The surface that the binder covers is one face of a ubiquitin-like domain-containing protein from Pristionchus: the edges of several β-strands, with a loop at one end. It is mostly greasy, with a few charged and polar side chains around it and some exposed backbone that can form hydrogen bonds. Every structure and outcome on this page is computed by a prediction model, and none has been tested at the bench.

Target: MDQLQSSDGVTVKLVLVCGKSASFLFPSTSTAGEITEAVHVDWPSEWEDEKVENSSMLKLIYHGRFLHGSVSLQTLGFEAGSATAMHLVTRESLPQPDSKEKQSNRKQRRCCNCCSLS
Starting binder: SDDDDDLDDGSIKAIIVKLIKIIVDKIENGESIIGPARKLKKIKEKHPGSKAVKMVKDLIDMYIDAAEEMES

The binder is a 72-residue minibinder that meets the target with helices 1 and 3. On helix 1, the binder's Val17, Ile20, Val24 and Ile27 run along the target from Val17 to Ile61, Val89 and the loop at Gly64 to Phe66. On helix 3, Asp58 forms a salt bridge with the target's Lys13, Leu59 and Met62 cover Val15 and the strand from Ala85 to His87, and Tyr63 and Glu69 hydrogen-bond to His87 and His63. Each mutant below is built on the current lead, which at first is this starting binder.

The first mutant carries Val56 to Tyr and Ile64 to Val, both on helix 3. The old Val56 only grazes the target's Val17, Cys18 and Gly19, and Ile64 has no steady contact. Here's my read on the pair: probably a gain in affinity, so both edits are carried forward. Tyr56 now lies against those three target residues and its side chain hydrogen-bonds to their backbone. The likely reason is that Tyr brings both an aromatic ring and a hydroxyl, where Val has neither. Val64 still touches nothing.

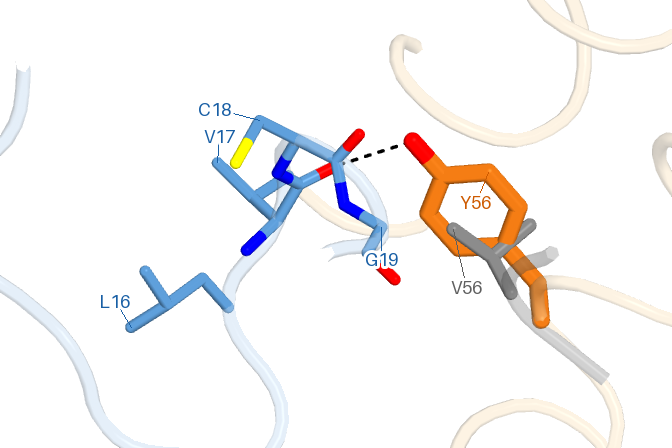
Val56 to Tyr on the binder, with the old side chain in gray, the new one in orange, and the target's Leu16, Val17, Cys18 and Gly19 in blue. Here and below, any dashes link polar atoms that lie close in one sampled model; a bond that most other predictions lack is treated as absent in the text.

Next come three helix 3 edits: Asp58 to Gln, Tyr63 to Ala and Glu69 to Asp. Asp58 holds the salt bridge to the target's Lys13, Tyr63 covers Ile61 and Gly64 and hydrogen-bonds to His87, and Glu69 hydrogen-bonds to His63. Together they are expected to weaken binding by a large margin, so the current lead stays. The model cannot place this mutant reliably, so there are no new contacts to read. Gln has no charge to pair with Lys13 and Ala has no ring or hydroxyl, which probably contributes, though the three edits can't be separated.

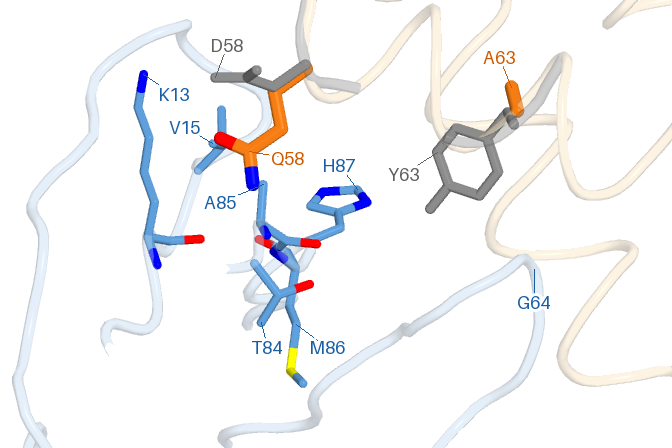
Asp58 to Gln and Tyr63 to Ala, laid onto the earlier design's pose, near the target's Lys13, Val15, Gly64 and Thr84 to His87.

The third mutant has Met55 to Asp, Met62 to Phe and Asp65 to His. Met55 sits against the target's Gly19, Met62 covers Ile61 and Tyr62, and Asp65 just reaches His63. Looking at this trio, the predicted binding verdict is unfavorable, and the current lead is unchanged. Asp55 hardly meets Gly19, Phe62 touches Ile61, Met86 and His87 instead, and His65 loses its slight contact. A short charged side chain is probably a poor replacement for greasy Met55, but the other two edits may share the blame.

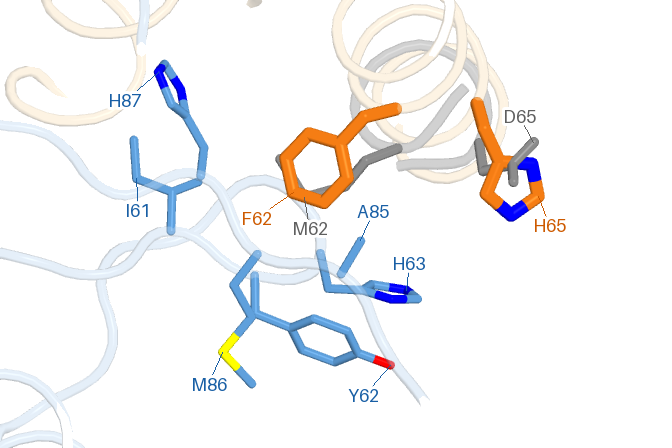
Met62 to Phe and Asp65 to His, near the target's Ile61, Tyr62, His63, Ala85, Met86 and His87.

Here the edits are Val17 to Ala and Val24 to Gln on helix 1, and Tyr56 to Phe on helix 3. The binder's Val17 lightly touches the target's Val17, Val24 lies on Ile61 and Val89, and Tyr56 holds the backbone from Val17 to Gly19. My guess is that this set strongly weakens binding, so none of it is kept. Phe56 still covers the same three residues but, with no hydroxyl, makes none of the hydrogen bonds. Gln24 keeps Val89 and loses Ile61, and Ala17 touches nothing. The lost hydroxyl is a likely factor, not a proven one.

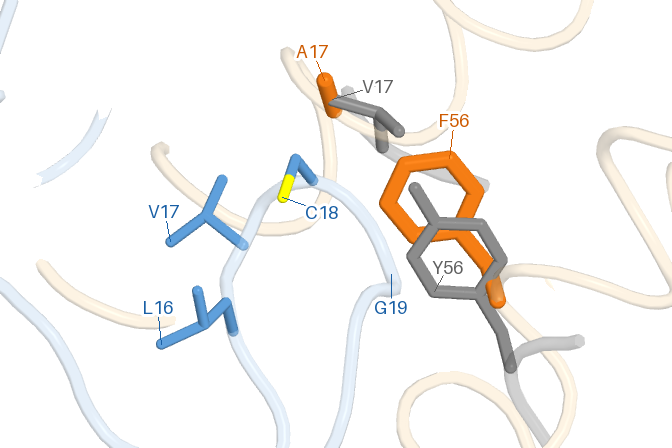
Tyr56 to Phe and Val17 to Ala, near the target's Leu16, Val17, Cys18 and Gly19.

This mutant changes four greasy or neighboring positions: Ile20 to Val, Lys21 to Ile, Val24 to Leu and Met55 to Phe. Ile20 and Lys21 both lie on the target's Val17, Val24 on Ile61 and Val89, and Met55 on Gly19. The predicted affinity of this combination trails that of the current lead, which stays as it is. Val20 and Phe55 keep their contacts, Leu24 trades Ile61 for His87, and Ile21 loses Val17. Tyr56, though unedited, also loses its hydrogen bonds to Val17 and Gly19. Bulkier Phe55 next door may disturb it, but that is only an inference.

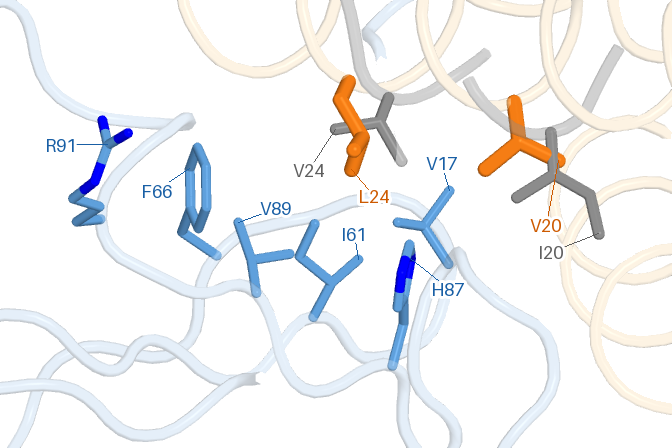
Val24 to Leu and Ile20 to Val, near the target's Val17, Ile61, Phe66, His87, Val89 and Arg91.

Now Ile27 to Val, Glu28 to Val, Met55 to Gln and Asp65 to Thr. Ile27 fills the patch made by the target's Ile61, Gly64, Arg65 and Phe66. Glu28 lies on Phe66 and forms a salt bridge with Arg91, Met55 meets Gly19, and Asp65 grazes His63. If this set goes ahead, the current lead is predicted to be the better binder, so it remains. The smaller Val27 no longer reaches Phe66, Val28 gives up the salt bridge, and Thr65 touches nothing. Gln55 gains a hydrogen bond to the backbone of Cys18, while Tyr56 loses the one to Gly19. The shorter side chain at 27 is a plausible part of the cost.

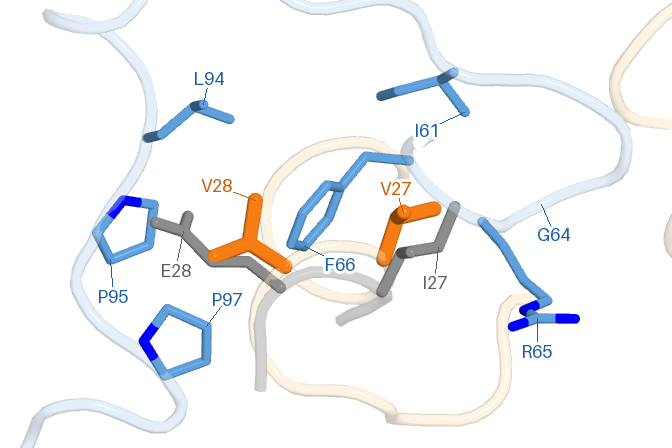
Ile27 to Val and Glu28 to Val, near the target's Ile61, Gly64, Arg65, Phe66, Leu94, Pro95 and Pro97.

The next mutant combines Lys21 to Gly, Ile27 to His, Leu59 to Val and Glu69 to His. Lys21 touches the target's Val17, Ile27 fills the patch from Ile61 to Phe66, Leu59 covers Val15 and His87, and Glu69 bonds to His63. Here's my read on the four together: probably a large loss in affinity, and the current lead stands. No reliable placement comes out of the model, so the new contacts are unknown. A polar His in a greasy patch is a likely problem, though not one that can be singled out.

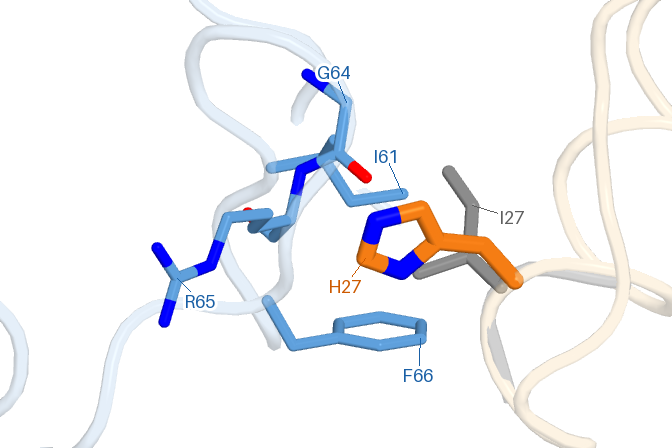
Ile27 to His, laid onto the earlier design's pose, near the target's Ile61, Gly64, Arg65 and Phe66.

Val17 to Ile, Ile27 to Leu, Glu28 to Gly and Glu69 to Gln come as one set. The old residues are the light touch on the target's Val17, the side chain filling the Ile61 to Phe66 patch, the salt bridge to Arg91, and the hydrogen bond to His63. The set is expected to leave binding about as it is, and the current lead is kept. Ile17 touches as lightly as before, Leu27 loses only Arg65, and Gln69 keeps its bond to His63. Gly28 has no side chain to pair with Arg91, so that salt bridge may be worth little here, or its loss may be offset by another edit.

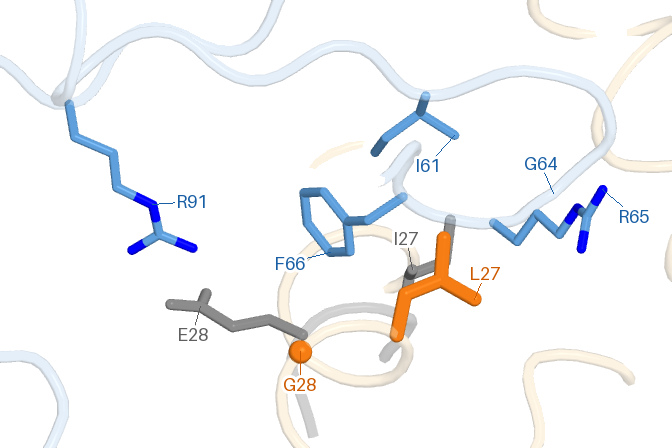
Ile27 to Leu and Glu28 to Gly, near the target's Ile61, Gly64, Arg65, Phe66 and Arg91.

All four edits here are on helix 1: Gly10 to Ala, Ser11 to Ala, Ile20 to Leu and Val24 to Ile. Gly10 and Ser11 touch nothing, Ile20 lies on the target's Val17, and Val24 on Ile61 and Val89. Looking at the set, the predicted binding verdict is favorable, and all four join the current lead. Ile24 now covers His87 and Val89, Leu20 shifts to a faint touch on His87, and Lys13 hydrogen-bonds to the backbone of Cys18. Ala favors helix more than Gly or Ser does, so a steadier helix 1 may help, but the credit can't be divided.

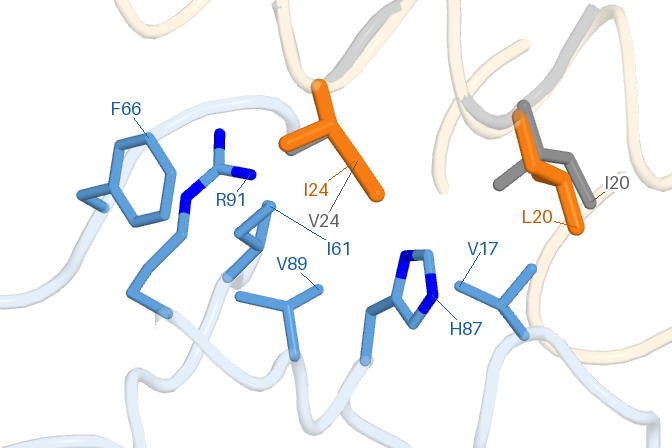
Val24 to Ile and Ile20 to Leu, near the target's Val17, Ile61, Phe66, His87, Val89 and Arg91.

This mutant has Leu20 to Arg, Ile27 to Leu and Glu28 to Lys. Leu20 barely reaches the target's His87, Ile27 fills the Ile61 to Phe66 patch, and Glu28 pairs with Arg91. My guess is that these edits weaken binding by a wide margin, and the current lead does not change. Again the model gives no trustworthy pose. Lys28 would put a positive charge where Glu28 faces the positive Arg91, a likely source of repulsion. Arg20 may also contribute.

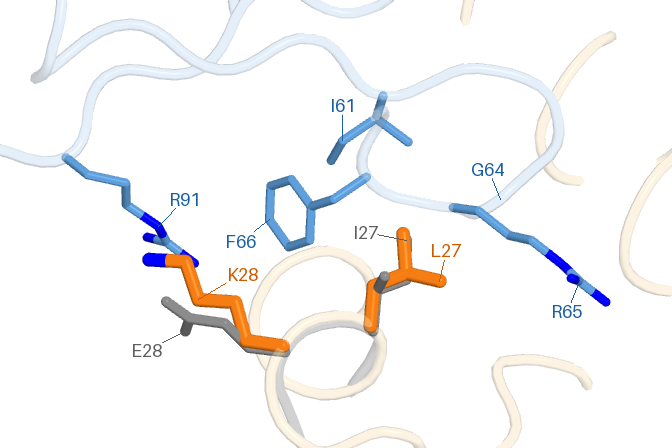
Ile27 to Leu and Glu28 to Lys, laid onto the earlier design's pose, near the target's Ile61, Gly64, Arg65, Phe66 and Arg91.

Three positions away from the target change next: Asp4 to Tyr, Ile22 to Arg and Ser72 to Gln. None of the old residues has a steady contact. The predicted affinity of this set exceeds that of the current lead, so all three edits are carried forward. The new residues touch nothing on the target either, so the contacts don't explain the gain. Any effect would have to be indirect, perhaps through the binder's own fold.

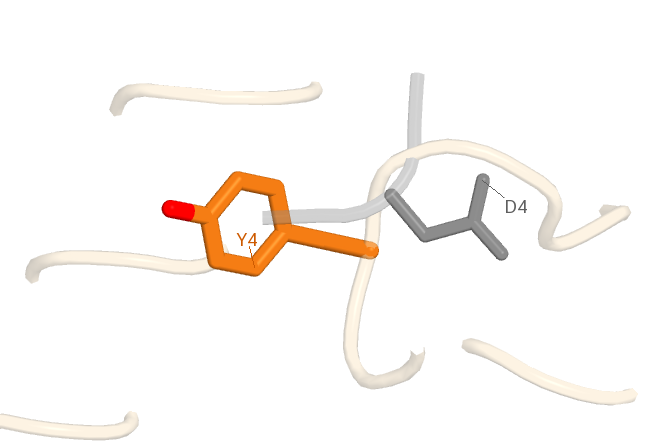
Asp4 to Tyr on the binder, with no target residue close enough to be drawn.

Ile33 to Lys, Asp58 to Glu, Ala66 to Phe and Glu69 to Arg make up the next mutant. Ile33 grazes the target's Gly64, Asp58 pairs with Lys13 and touches Ala85, Ala66 sits on His63, and Glu69 hydrogen-bonds to His63. If this set goes ahead, the current lead is predicted to be much the better binder, and it stays. Yet Glu58 keeps the salt bridge, Phe66 adds Gly64, and Arg69 keeps its hydrogen bond. The contacts don't explain so large a drop. The extra bulk at 66 is one suspect.

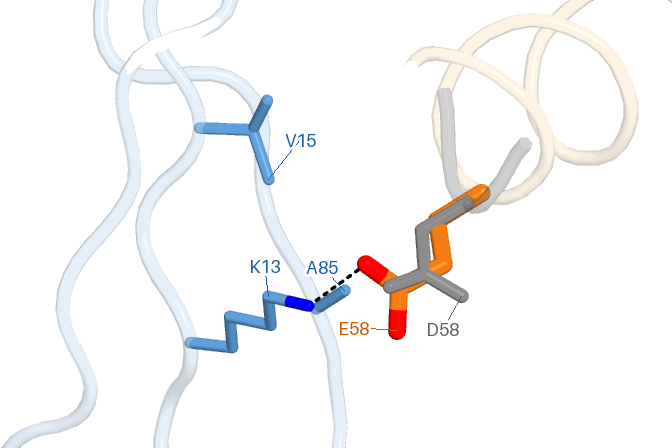
Asp58 to Glu, near the target's Lys13, Val15 and Ala85.

A smaller mutant pairs Lys42 to Arg on helix 2 with Met70 to Glu on helix 3. In the current lead, neither old residue has a steady contact. Here's my read on the pair: probably no real difference, so the current lead is kept. Arg42 and Glu70 don't touch the target either, which fits a flat result.

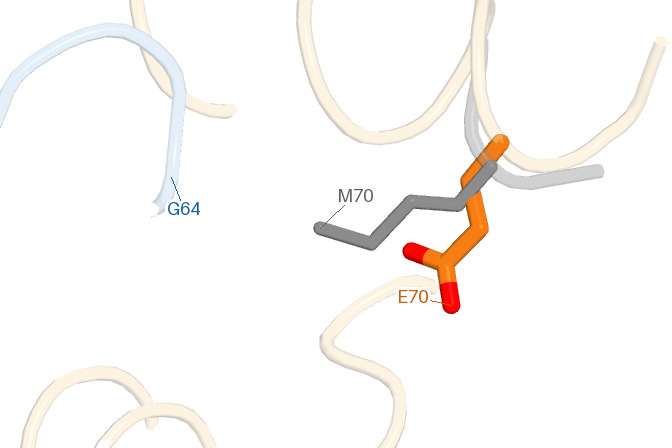
Met70 to Glu, near the target's Gly64.

Met55 to Tyr and Leu59 to Arg are neighbors on helix 3. Met55 meets the target's Gly19, and Leu59 covers Val15 and His87. The two are expected to weaken binding badly, and neither is kept. Tyr55 still meets Gly19, while Arg59 loses His87 and gains Gly19, including a hydrogen bond to its backbone. Tyr56 loses its hydrogen bonds to Val17 and Gly19. A long, charged side chain probably suits this greasy spot poorly, and its new bond does not appear to make up for that.

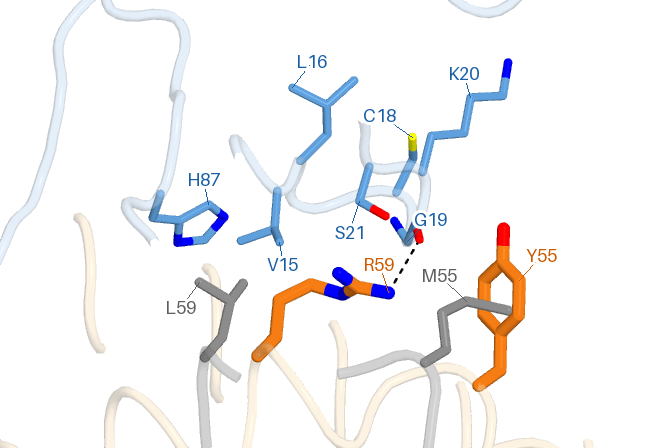
Leu59 to Arg and Met55 to Tyr, near the target's Val15, Leu16, Cys18 to Ser21 and His87.

The edits here are Ile24 to Met, Met62 to Leu and Ala66 to Met. Ile24 covers the target's His87 and Val89, Met62 lies on Ile61, Tyr62 and His63, and Ala66 on His63. Looking at the three, the predicted binding verdict is strongly unfavorable, and the current lead stands. The binder shifts on the surface: Met24 loses Val89, Leu62 moves to Ala85, Met86 and His87, and Met66 spreads over Tyr62 to Gly64. Binder residues Val17, Lys21 and Met55 all lose their contacts. The larger side chain at 66 may be what pushes the helix over.

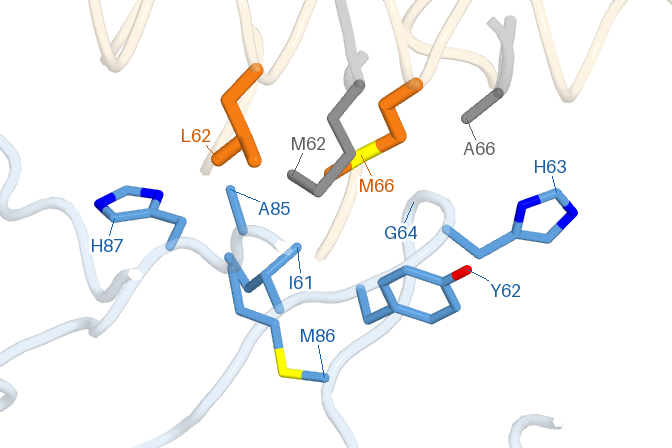
Met62 to Leu and Ala66 to Met, near the target's Ile61 to Gly64 and Ala85 to His87.

Last are Ile27 to Thr, Leu59 to Asn and Ala66 to Glu. Ile27 fills the patch from the target's Ile61 to Phe66, Leu59 covers Val15 and His87, and Ala66 sits on His63. My guess is that this set weakens binding by a large margin, so the current lead is unchanged. Thr27 touches the same residues as before, Asn59 swaps His87 for a hydrogen bond to the backbone of Leu16, and Glu66 gains one to the backbone of His63. The likely reason is that polar side chains replace greasy ones, and the added hydrogen bonds don't seem to compensate.

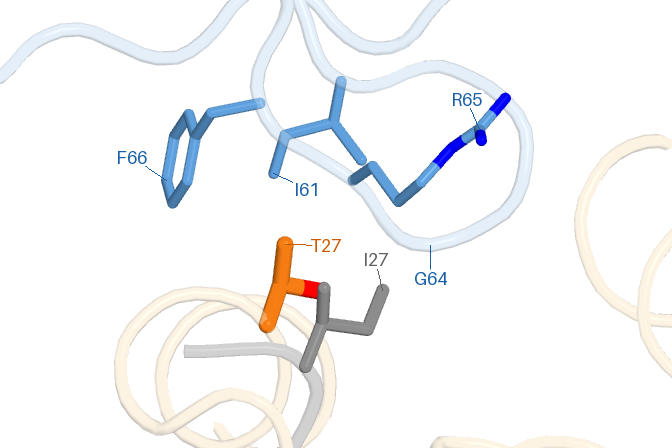
Ile27 to Thr, near the target's Ile61, Gly64, Arg65 and Phe66.

The best design overall is therefore the lead that carries Val56 to Tyr, Ile64 to Val, Gly10 to Ala, Ser11 to Ala, Ile20 to Leu, Val24 to Ile, Asp4 to Tyr, Ile22 to Arg and Ser72 to Gln. It is predicted to bind far better than the starting binder, with a confidently modelled interface.

Final binder: SDDYDDLDDAAIKAIIVKLLKRIIDKIENGESIIGPARKLKKIKEKHPGSKAVKMYKDLIDMYVDAAEEMEQ

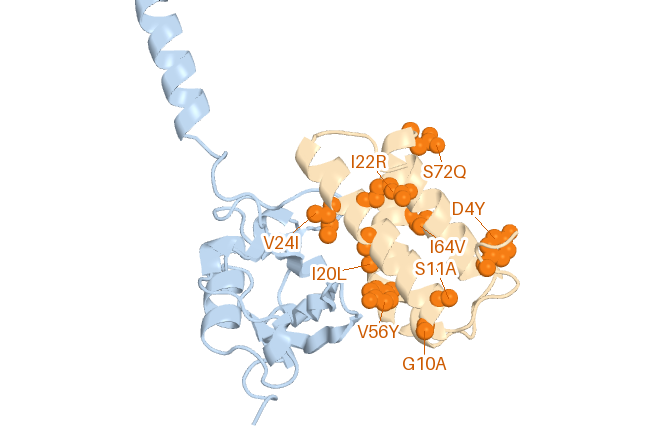
The whole final complex, with the target in pale blue, the binder in pale orange, and the side chains that differ from the start as orange spheres.

What this target wants, as far as the predictions go, is a greasy stripe on two helices with a few well-placed polar groups. On helix 1, position 27 favors Ile against the Ile61 to Phe66 patch. Leu passes in one set and not in another, while Val, His and Thr appear only in losing sets. Position 24 favors a branched greasy side chain, Ile or Val, over Gln, Leu or Met. Glu28 can pair with Arg91, but Gly is tolerated in one set, so the safer lesson is to avoid a positive charge there.

On helix 3, Tyr56 is favored for its ring and its hydroxyl, which reaches the backbone from Val17 to Gly19. Met55, Leu59 and Met62 are best left greasy and as they are, since every replacement tried sits in a losing set. Asp58 pairs with Lys13 and Tyr63 with His87, and both look worth keeping. Position 66 favors small Ala over Phe, Met or Glu. At 69, Glu or Gln can hold His63, while Asp, His and Arg appear only in losing sets. Most of these edits were tried in groups, so each lesson is a lean and not a proof. Positions off the interface can matter too, even when no contact shows why.